# Fitting a nanobody to a helical patch on a Nif11-like domain

A mostly helical protein surface poses an awkward chemical problem: its backbone hydrogen bonds are largely satisfied internally, so a binder must work mainly with a mixture of nonpolar, polar and charged side chains. Here the surface belongs to a putative Nif11-like leader peptide domain protein from an unclassified Synechococcus, and the binder is a nanobody. All structures and binding effects described are inferred by computation, not observed.

Target sequence: MTDSSPSNKLINFCKLLDESNDLQSQIKQATTPKQIIAIAASNGRKISYKELRIWSKELKAPYFPWAEKGNEWRRNFFS

Starting nanobody: QVQLQESGGGLVQAGGSLRLSCAKSGRGYSTYVMGWFRQAPGKEREFVAAIIWSDGTTNYADSVKGRFTILRDKGMNTAYLQMNSLEPEDTAVYYCAALLIDDSTDEFEEFWGQGTQVTVSS

Folding the sequences together gives this model.
Amino acid sequence: MTDSSPSNKLINFCKLLDESNDLQSQIKQATTPKQIIAIAASNGRKISYKELRIWSKELKAPYFPWAEKGNEWRRNFFS
Amino acid sequence: QVQLQESGGGLVQAGGSLRLSCAKSGRGYSTYVMGWFRQAPGKEREFVAAIIWSDGTTNYADSVKGRFTILRDKGMNTAYLQMNSLEPEDTAVYYCAALLIDDSTDEFEEFWGQGTQVTVSS
């Protein structure tokens, strides 16, 4: 089991997103978690599917695809 | 098994150009992202460029934008890094890296090349 806080890699990816409108647009348009992982990797950031899924409820910034969509939509995105 | 085969490094004068290649071989994995990192002596490894395999979206470190271009050839499973207007500060070992997905488990796995030296003399 991982601890109850996000990894430095996920935190660093979120900081990069906050600073880049282009990356925010790429993330908003993602239709699968694998696409988000690919976008992070294409910017030198490695994040895992499991960590992204675990923290998705706390990742509320408007550029995430599940922002403003409700919990059922978010769970389906990660199914 | 999967290997990333790098080539194209060497010694070049400032202002010159080099093209790096990274070819994926082996079965059982599909390419999602390929790219390069570099590490100069006494410095931390840094991201250089990467390309998303399916749609060709590219991303670059600020220090190389406008000078380096990453390209892919999906048929050859090969990425290329065209490096133009090289400066002495570009001197580093360049490592190809790939994010692949295991076709049987659907899990991502990171693979690295052996590294190739690029030396830019003034």
């Amino acid at each position: 089991m991982t601890d109850s806080s996000p990894s430095n890699k996920l935190i660093n990816f979120c900081k990069l997103l906050d600073e880049s409108n282009d990356l925010q647009s790429q993330i908003k348009q993602a239709t699968t978690p694998k696409q988000i992982i690919a976008i992070a990797a294409s910017n030198g950031r490695k994040i895992s599917y499991k960590e992204l899924r675990i923290w998705s409820k706390e990742l509320k910034a408007p550029y995430f695809p599940w922002a403003e969509k409700g919990n059922e939509w978010r769970r389906n995105f990660f199914s | 098994q999967v290997q990333l085969q790098e080539s194209g490094g060497g010694l070049v004068q400032a202002g010159g150009s080099l093209r790096l290649s990274c070819a994926k071989s082996g079965r059982g994995y599909s390419t999602y992202v390929m790219g390069w990192f570099r590490q100069a002596p006494g410095k931390e490894r840094e991201f250089v460029a990467a390309i998303i395999w399916s749609d060709g979206t590219t991303n670059y470190a600020d220090s190389v934008k406008g000078r380096f271009t990453i390209l892919r050839d999906k048929g050859m499973n090969t990425a290329y890094l065209q490096m133009n207007s090289l400066e002495p500060e570009d001197t580093a070992v360049y490592y190809c890296a790939a994010l692949l997905i295991d076709d049987s488990t659907d899990e991502f796995e990171e693979f690295w090349g052996q590294g190739t030296q690029v030396t830019v003399s003034s």

Numbering runs sequentially along each chain rather than following an antibody scheme. Every change is in the nanobody, and each trial is compared with the working design, initially the starting sequence, which has no reliably modelled position on the target.

## Trial 1: position 59

Changing Asn59 to Tyr in CDR2 gives a poorer predicted binder. Neither version docks convincingly, so contacts cannot explain the difference. The starting sequence remains the working design.

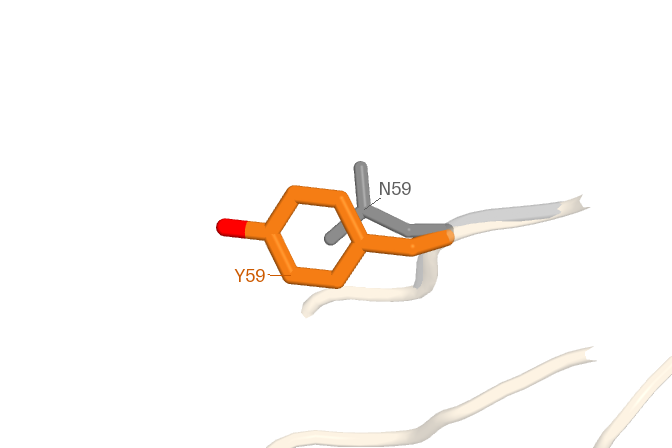
Asn59 to Tyr, with the old binder laid onto the new pose and no target residue near enough to draw; close-ups show old side chains in gray, new ones in orange and target residues in blue. Here and below, any dashes link polar atoms that lie close in one sampled model; the description keeps to bonds found in a majority of the models.

## Trial 2: positions 50, 106 and 110

Ala50 to Gly in CDR2, with Asp106 to Thr and Glu110 to Gln in CDR3, brings a large predicted gain. A credible complex now appears: Gly50 grazes the target's Ser42, Thr106 brushes its Lys34, and Gln110 rests against its Lys46. Removing a methyl group could ease crowding, while removing the acids alters the charge, but this trial cannot separate those effects. All three changes enter the working design.

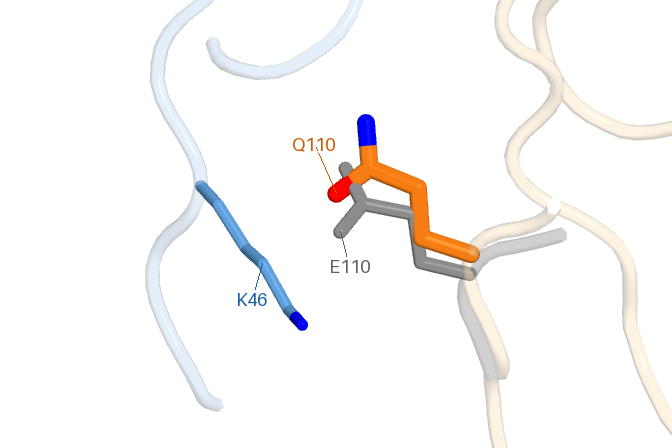
Glu110 to Gln beside the target's Lys46.

## Trial 3: position 110

Returning Gln110 to Glu leaves predicted binding essentially unchanged. Simple contact with the target's Lys46 becomes a salt bridge, but the attraction may only repay the cost of stripping water from the charges. Gln110 stays.

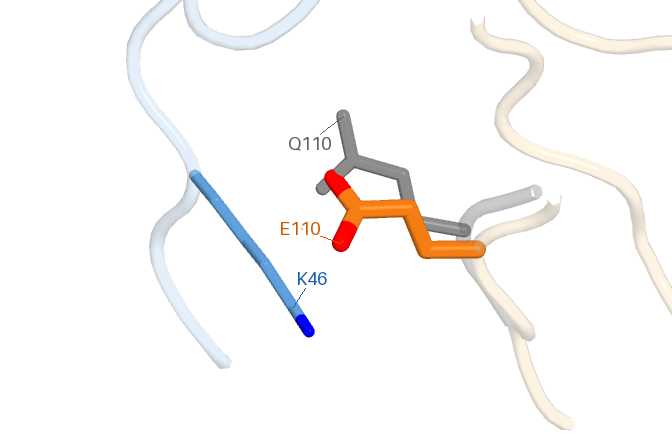
Gln110 to Glu with the target's Lys46.

## Trial 4: positions 106 and 110

With Thr106 to Asp and Gln110 to Glu together, predicted binding is again about level. Asp106 turns a faint contact with the target's Lys34 into a salt bridge, while Glu110 this time merely lies against Lys46.

The working design stays, but the comparison is informative. This variant differs from the starting sequence only by Gly50, so glycine alone is enough for the large predicted gain of trial 2.

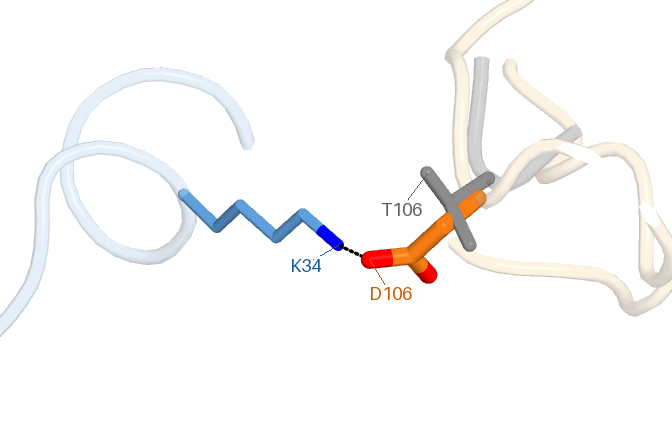
Thr106 to Asp near the target's Lys34.

## Trial 5: position 59

Asn59 to Tyr, now in the Gly50 background, makes predicted binding much weaker. Asn59 hydrogen-bonds to the target's Ser42 and nestles against its Asn43; with tyrosine, the nanobody has no dependable placement. A long aromatic side chain probably cannot reproduce the amide's close polar fit, and Asn59 is retained.

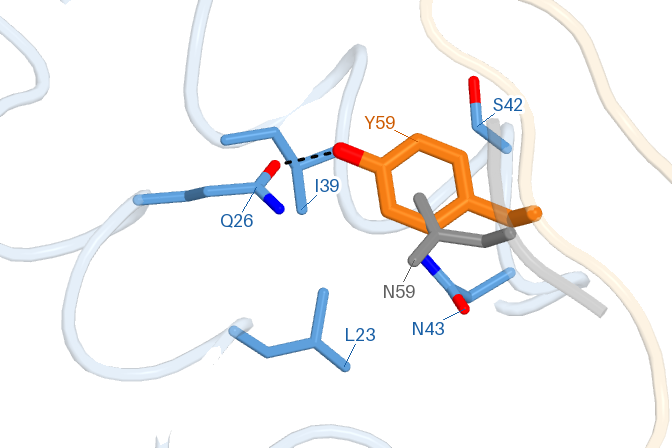
Asn59 to Tyr among the target's Gln26, Ile39, Ser42 and Asn43.

## Trial 6: positions 50, 57 and 59

Three CDR2 changes, Gly50 to Pro, Thr57 to Gly and Asn59 to Arg, produce a large predicted loss. The docking becomes uncertain, where previously Gly50 and Asn59 met the target's Ser42 and Thr57 skimmed its Gln26. Proline could distort the strand, glycine loosen it, or arginine overshoot the hydrogen bond. None is individually implicated, and none is kept.

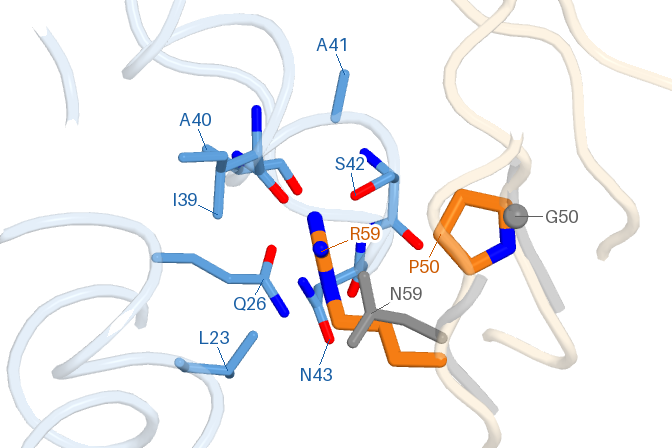
Asn59 to Arg and Gly50 to Pro, laid onto the earlier pose near the target's Ile39, Ser42 and Asn43.

## Trial 7: position 50

Gly50 to Gln alone yields a far poorer predicted binder. Glycine only just reaches the target's Ser42, and with glutamine no trustworthy complex emerges. Its light contact seems to mean that the target approaches too closely to leave room for a side chain. Gly50 stays.

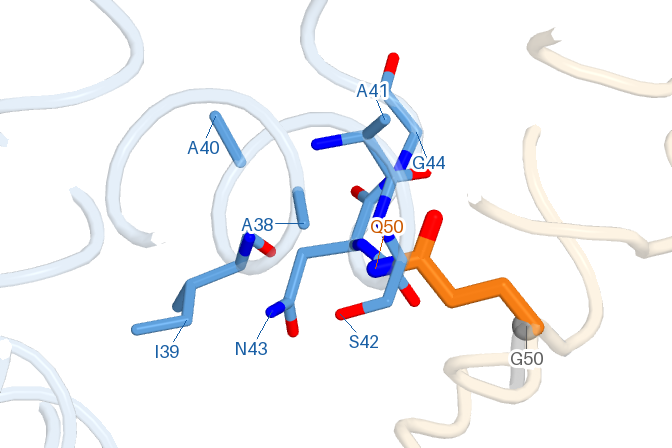
Gly50 to Gln, laid onto the earlier pose beside the target's stretch from Ala38 to Gly44.

## Trial 8: positions 33 and 50

Predicted binding is much weaker with Val33 to Ala in CDR1 and Gly50 to Ala. Val33 had covered the target's Ala38, Ala41 and Ser42; the variant cannot be placed with confidence. Trimming valine may leave a gap, but it comes with the return of the starting alanine at 50, which could suffice. Both are discarded.

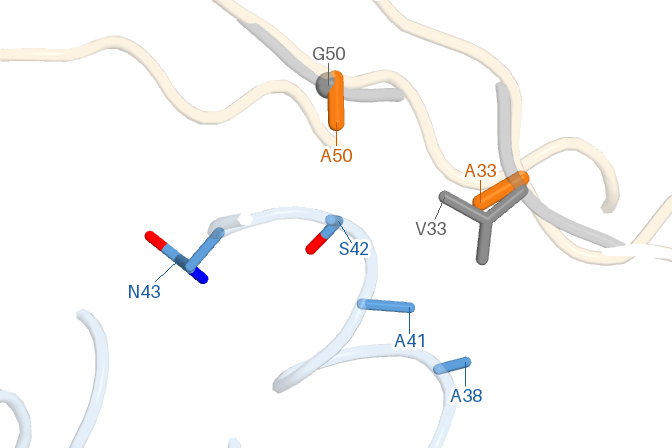
Val33 to Ala and Gly50 to Ala, laid onto the earlier pose by the target's Ala38, Ala41 and Ser42.

## Trial 9: positions 99, 106 and 110

In CDR3, Leu99 to Ala, Thr106 to Gly and Gln110 to Phe together cause a large predicted loss. The complex survives: Gly106 gains a backbone hydrogen bond to the target's Lys34, and Phe110 takes over the contact with Lys46. However, Ala99 scarcely reaches the target's Ala41, which leucine had pressed against. Lost nonpolar contact is a plausible cause, though not an isolated one. The working design stands.

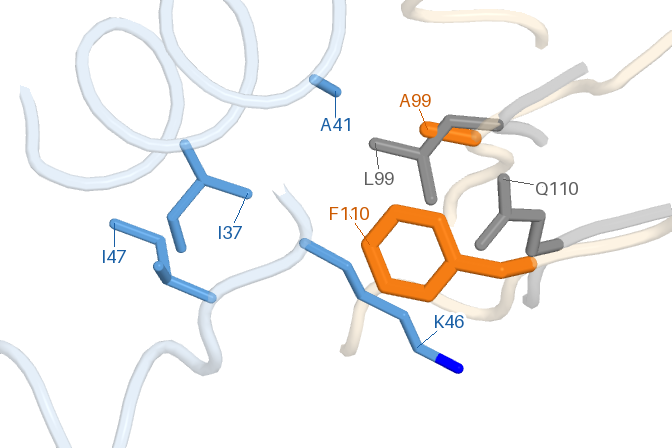
Gln110 to Phe and Leu99 to Ala with the target's Ile37, Ala41 and Lys46.

## Trial 10: positions 50, 52 and 108

Combining Gly50 to Arg and Ile52 to Ser in CDR2 with Phe108 to Tyr in CDR3 gives a much poorer predicted binder. Ile52 had rested on the target's Ala38, Ile39 and Ser42, and Phe108 on its Lys34 and Ile37; now no placement is convincing. Crowding at 50 or lost nonpolar surface at 52 could mask any effect of the added hydroxyl at 108. Nothing is carried forward.

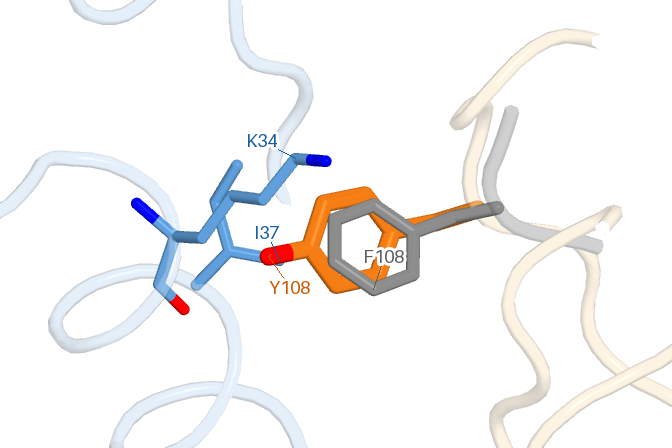
Phe108 to Tyr, laid onto the earlier pose by the target's Lys34 and Ile37.

## Trial 11: positions 50, 52 and 110

Gly50 to Arg, Ile52 to Asn and Gln110 to Phe weaken predicted binding sharply. The earlier contacts around the target's Ile39, Ser42 and Lys46 give way to an unresolved complex. Phe110 was compatible with docking in trial 9, so suspicion falls on the bulky arginine and polar asparagine. The set is dropped.

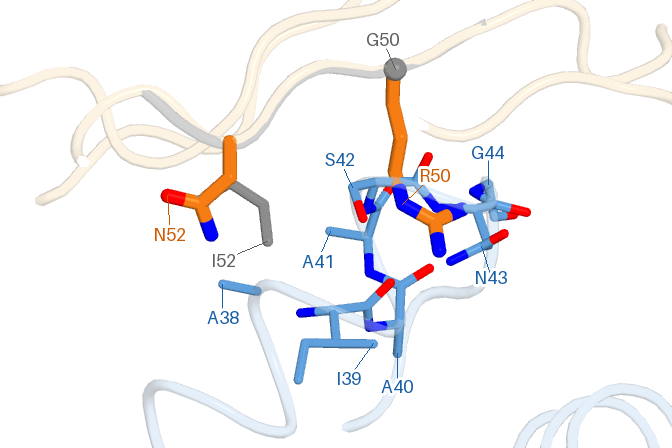
Ile52 to Asn and Gly50 to Arg, laid onto the earlier pose near the target's Ala38, Ile39 and Ser42.

## Trial 12: positions 33, 57 and 99

A large predicted loss follows Val33 to Ala, Thr57 to Gln and Leu99 to Ile. Val33 and Leu99 both bore on the target's Ala41, and Thr57 lightly met its Gln26; the variant finds no secure orientation. Shortening one side chain and moving its neighbour's branch point may spoil their joint fit, although the glutamine could also contribute. The working design is unaltered.

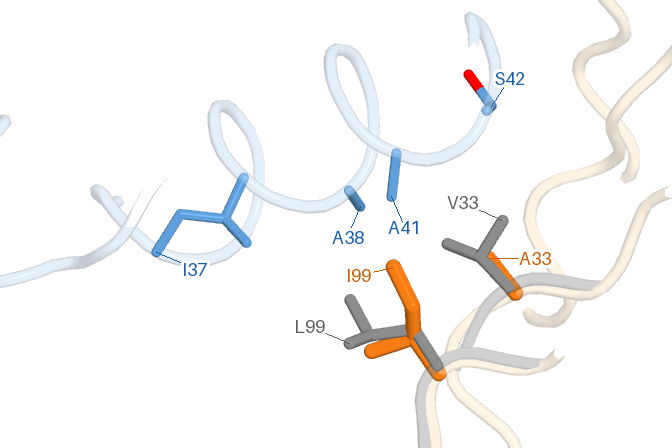
Val33 to Ala and Leu99 to Ile, laid onto the earlier pose by the target's Ile37, Ala38 and Ala41.

## Trial 13: positions 32, 50 and 59

Tyr32 to Trp in CDR1, with Gly50 to Arg and Asn59 to Ala, leaves predicted binding far weaker. Tyr32 had lain along the target's Lys34 and Ala38, but the docking is now doubtful. Arginine fills the space near the target's Ser42 and alanine cannot replace Asn59's hydrogen bond, so tryptophan itself cannot be judged. All three are set aside.

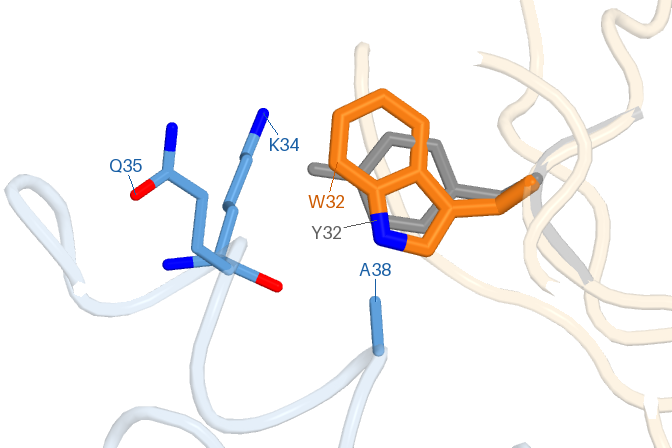
Tyr32 to Trp, laid onto the earlier pose near the target's Lys34, Gln35 and Ala38.

## Trial 14: position 106

Thr106 to Asn makes no appreciable difference to predicted binding. A glancing contact with the target's Lys34 becomes a hydrogen bond, which may simply replace one with water. As with aspartate, a more specific interaction here brings no evident return. Thr106 remains.

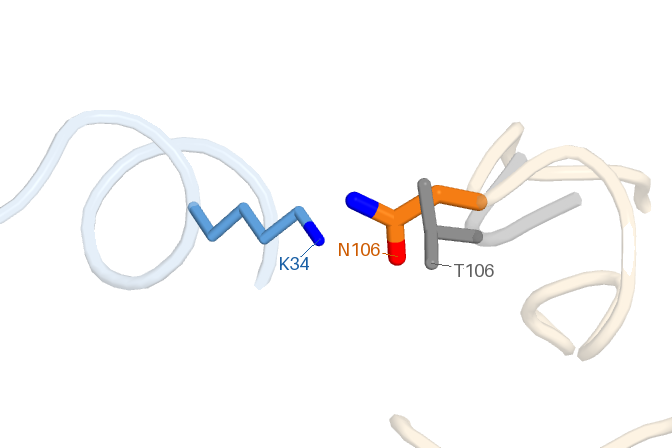
Thr106 to Asn next to the target's Lys34.

## Trial 15: positions 50 and 110

Gly50 to Ala with Gln110 to Asp is a large predicted loss. The contacts alone do not explain it: Ala50 sits more firmly on the target's Ser42, and Asp110 adds a salt bridge to the existing Lys46 contact. Given trial 4, the methyl group probably wedges the surfaces apart, though aspartate is not tested alone. Neither is adopted.

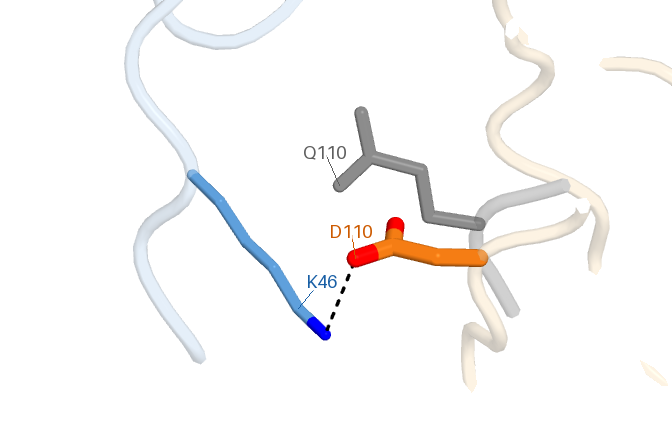
Gln110 to Asp facing the target's Lys46.

## Trial 16: position 52

On its own, Ile52 to Ser makes a much poorer predicted binder. Isoleucine spans the target's Ala38, Ile39 and Ser42, whereas serine leaves the complex ill defined. This patch appears to need a substantial nonpolar side chain, consistent with the asparagine variant in trial 11. Ile52 is kept.

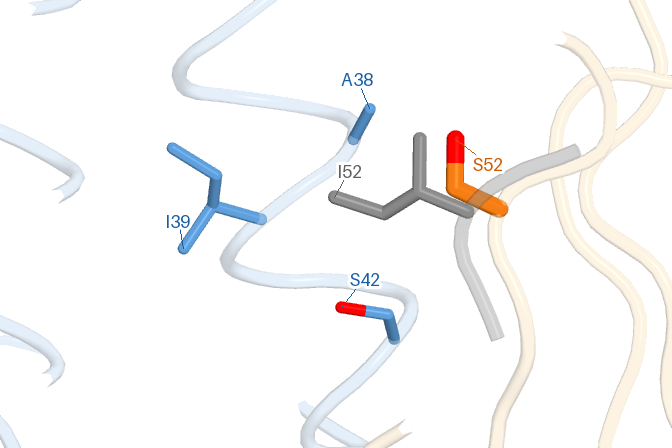
Ile52 to Ser, laid onto the earlier pose against the target's Ala38, Ile39 and Ser42.

## Trial 17: position 108

Phe108 to Leu gives a better predicted binder. Phenylalanine contacted the target's Lys34 and Ile37; leucine keeps only Ile37. Losing a contact does not itself explain the gain, but the smaller, more flexible side chain may settle more comfortably. Leu108 joins the working design.

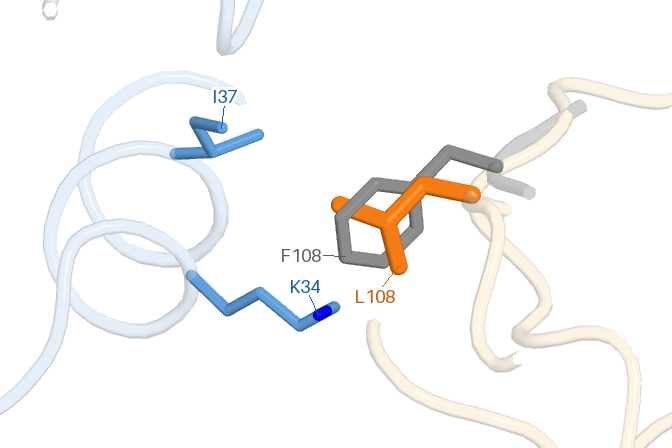
Phe108 to Leu beside the target's Lys34 and Ile37.

## Trial 18: positions 32 and 99

With Tyr32 to Asp and Leu99 to Phe, predicted binding is stronger. Asp32 trades tyrosine's contacts with the target's Lys34 and Ala38 for a salt bridge to Lys34. Leu99, in the working design, only brushes the target's Ile37 and Ala41, whereas Phe99 sits squarely on Ala41. The nanobody's Leu108 also gains contact with the target's Lys46. Charge pairing and fuller packing could both help, and the changes are carried forward together.

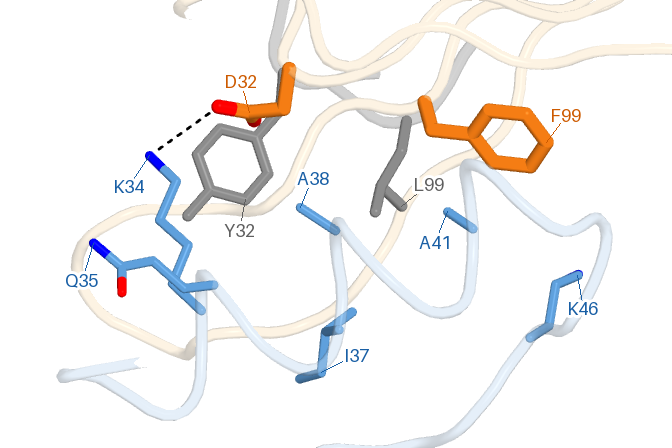
Tyr32 to Asp and Leu99 to Phe with the target's Lys34, Ile37, Ala38, Ala41 and Lys46.

## What this target wants from a binder

The design from trial 18 is the best overall, a far better predicted binder than the start, with a confidently modelled interface. It carries Asp32, Gly50, Phe99, Thr106, Leu108 and Gln110.

Final nanobody: QVQLQESGGGLVQAGGSLRLSCAKSGRGYSTDVMGWFRQAPGKEREFVAGIIWSDGTTNYADSVKGRFTILRDKGMNTAYLQMNSLEPEDTAVYYCAAFLIDDSTTELEQFWGQGTQVTVSS

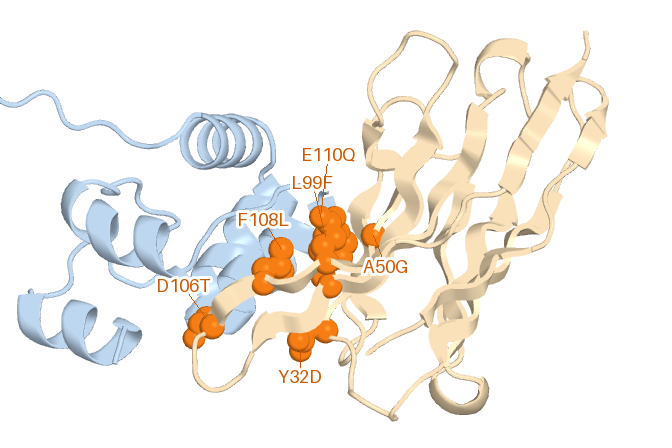
The final complex, with the target in pale blue, the nanobody in pale orange and side chains that differ from the start as orange spheres.

Above all, the predictions favor a close fit around the target's Ser42: glycine at nanobody position 50, a hydrogen-bonding Asn59, and nonpolar Ile52 reaching across to the target's Ile39. The framework's Phe37 and Phe47, never varied, cover the adjoining turn at the target's Gly44.

Along the target's Ile37, Ala38 and Ala41, the models favor nonpolar cover from the nanobody's Val33, Phe99, Ile101 and Leu108. Shape matters more than sheer size, since leucine outdoes phenylalanine at 108; the evidence for 33 and 99 comes only from combined changes.

At the edges, the nanobody's Asp32 and the unvaried Asp103 pair with the target's Lys34, Thr106 lies against its Lys34 and Tyr49, and Gln110 hydrogen-bonds to its Lys46. Positions 106 and 110 accept neutral polar or acidic residues, with no predicted reward for the added salt bridges. What the predictions disfavor is a side chain at 50, a small polar residue at 52, or a bulky replacement for Asn59.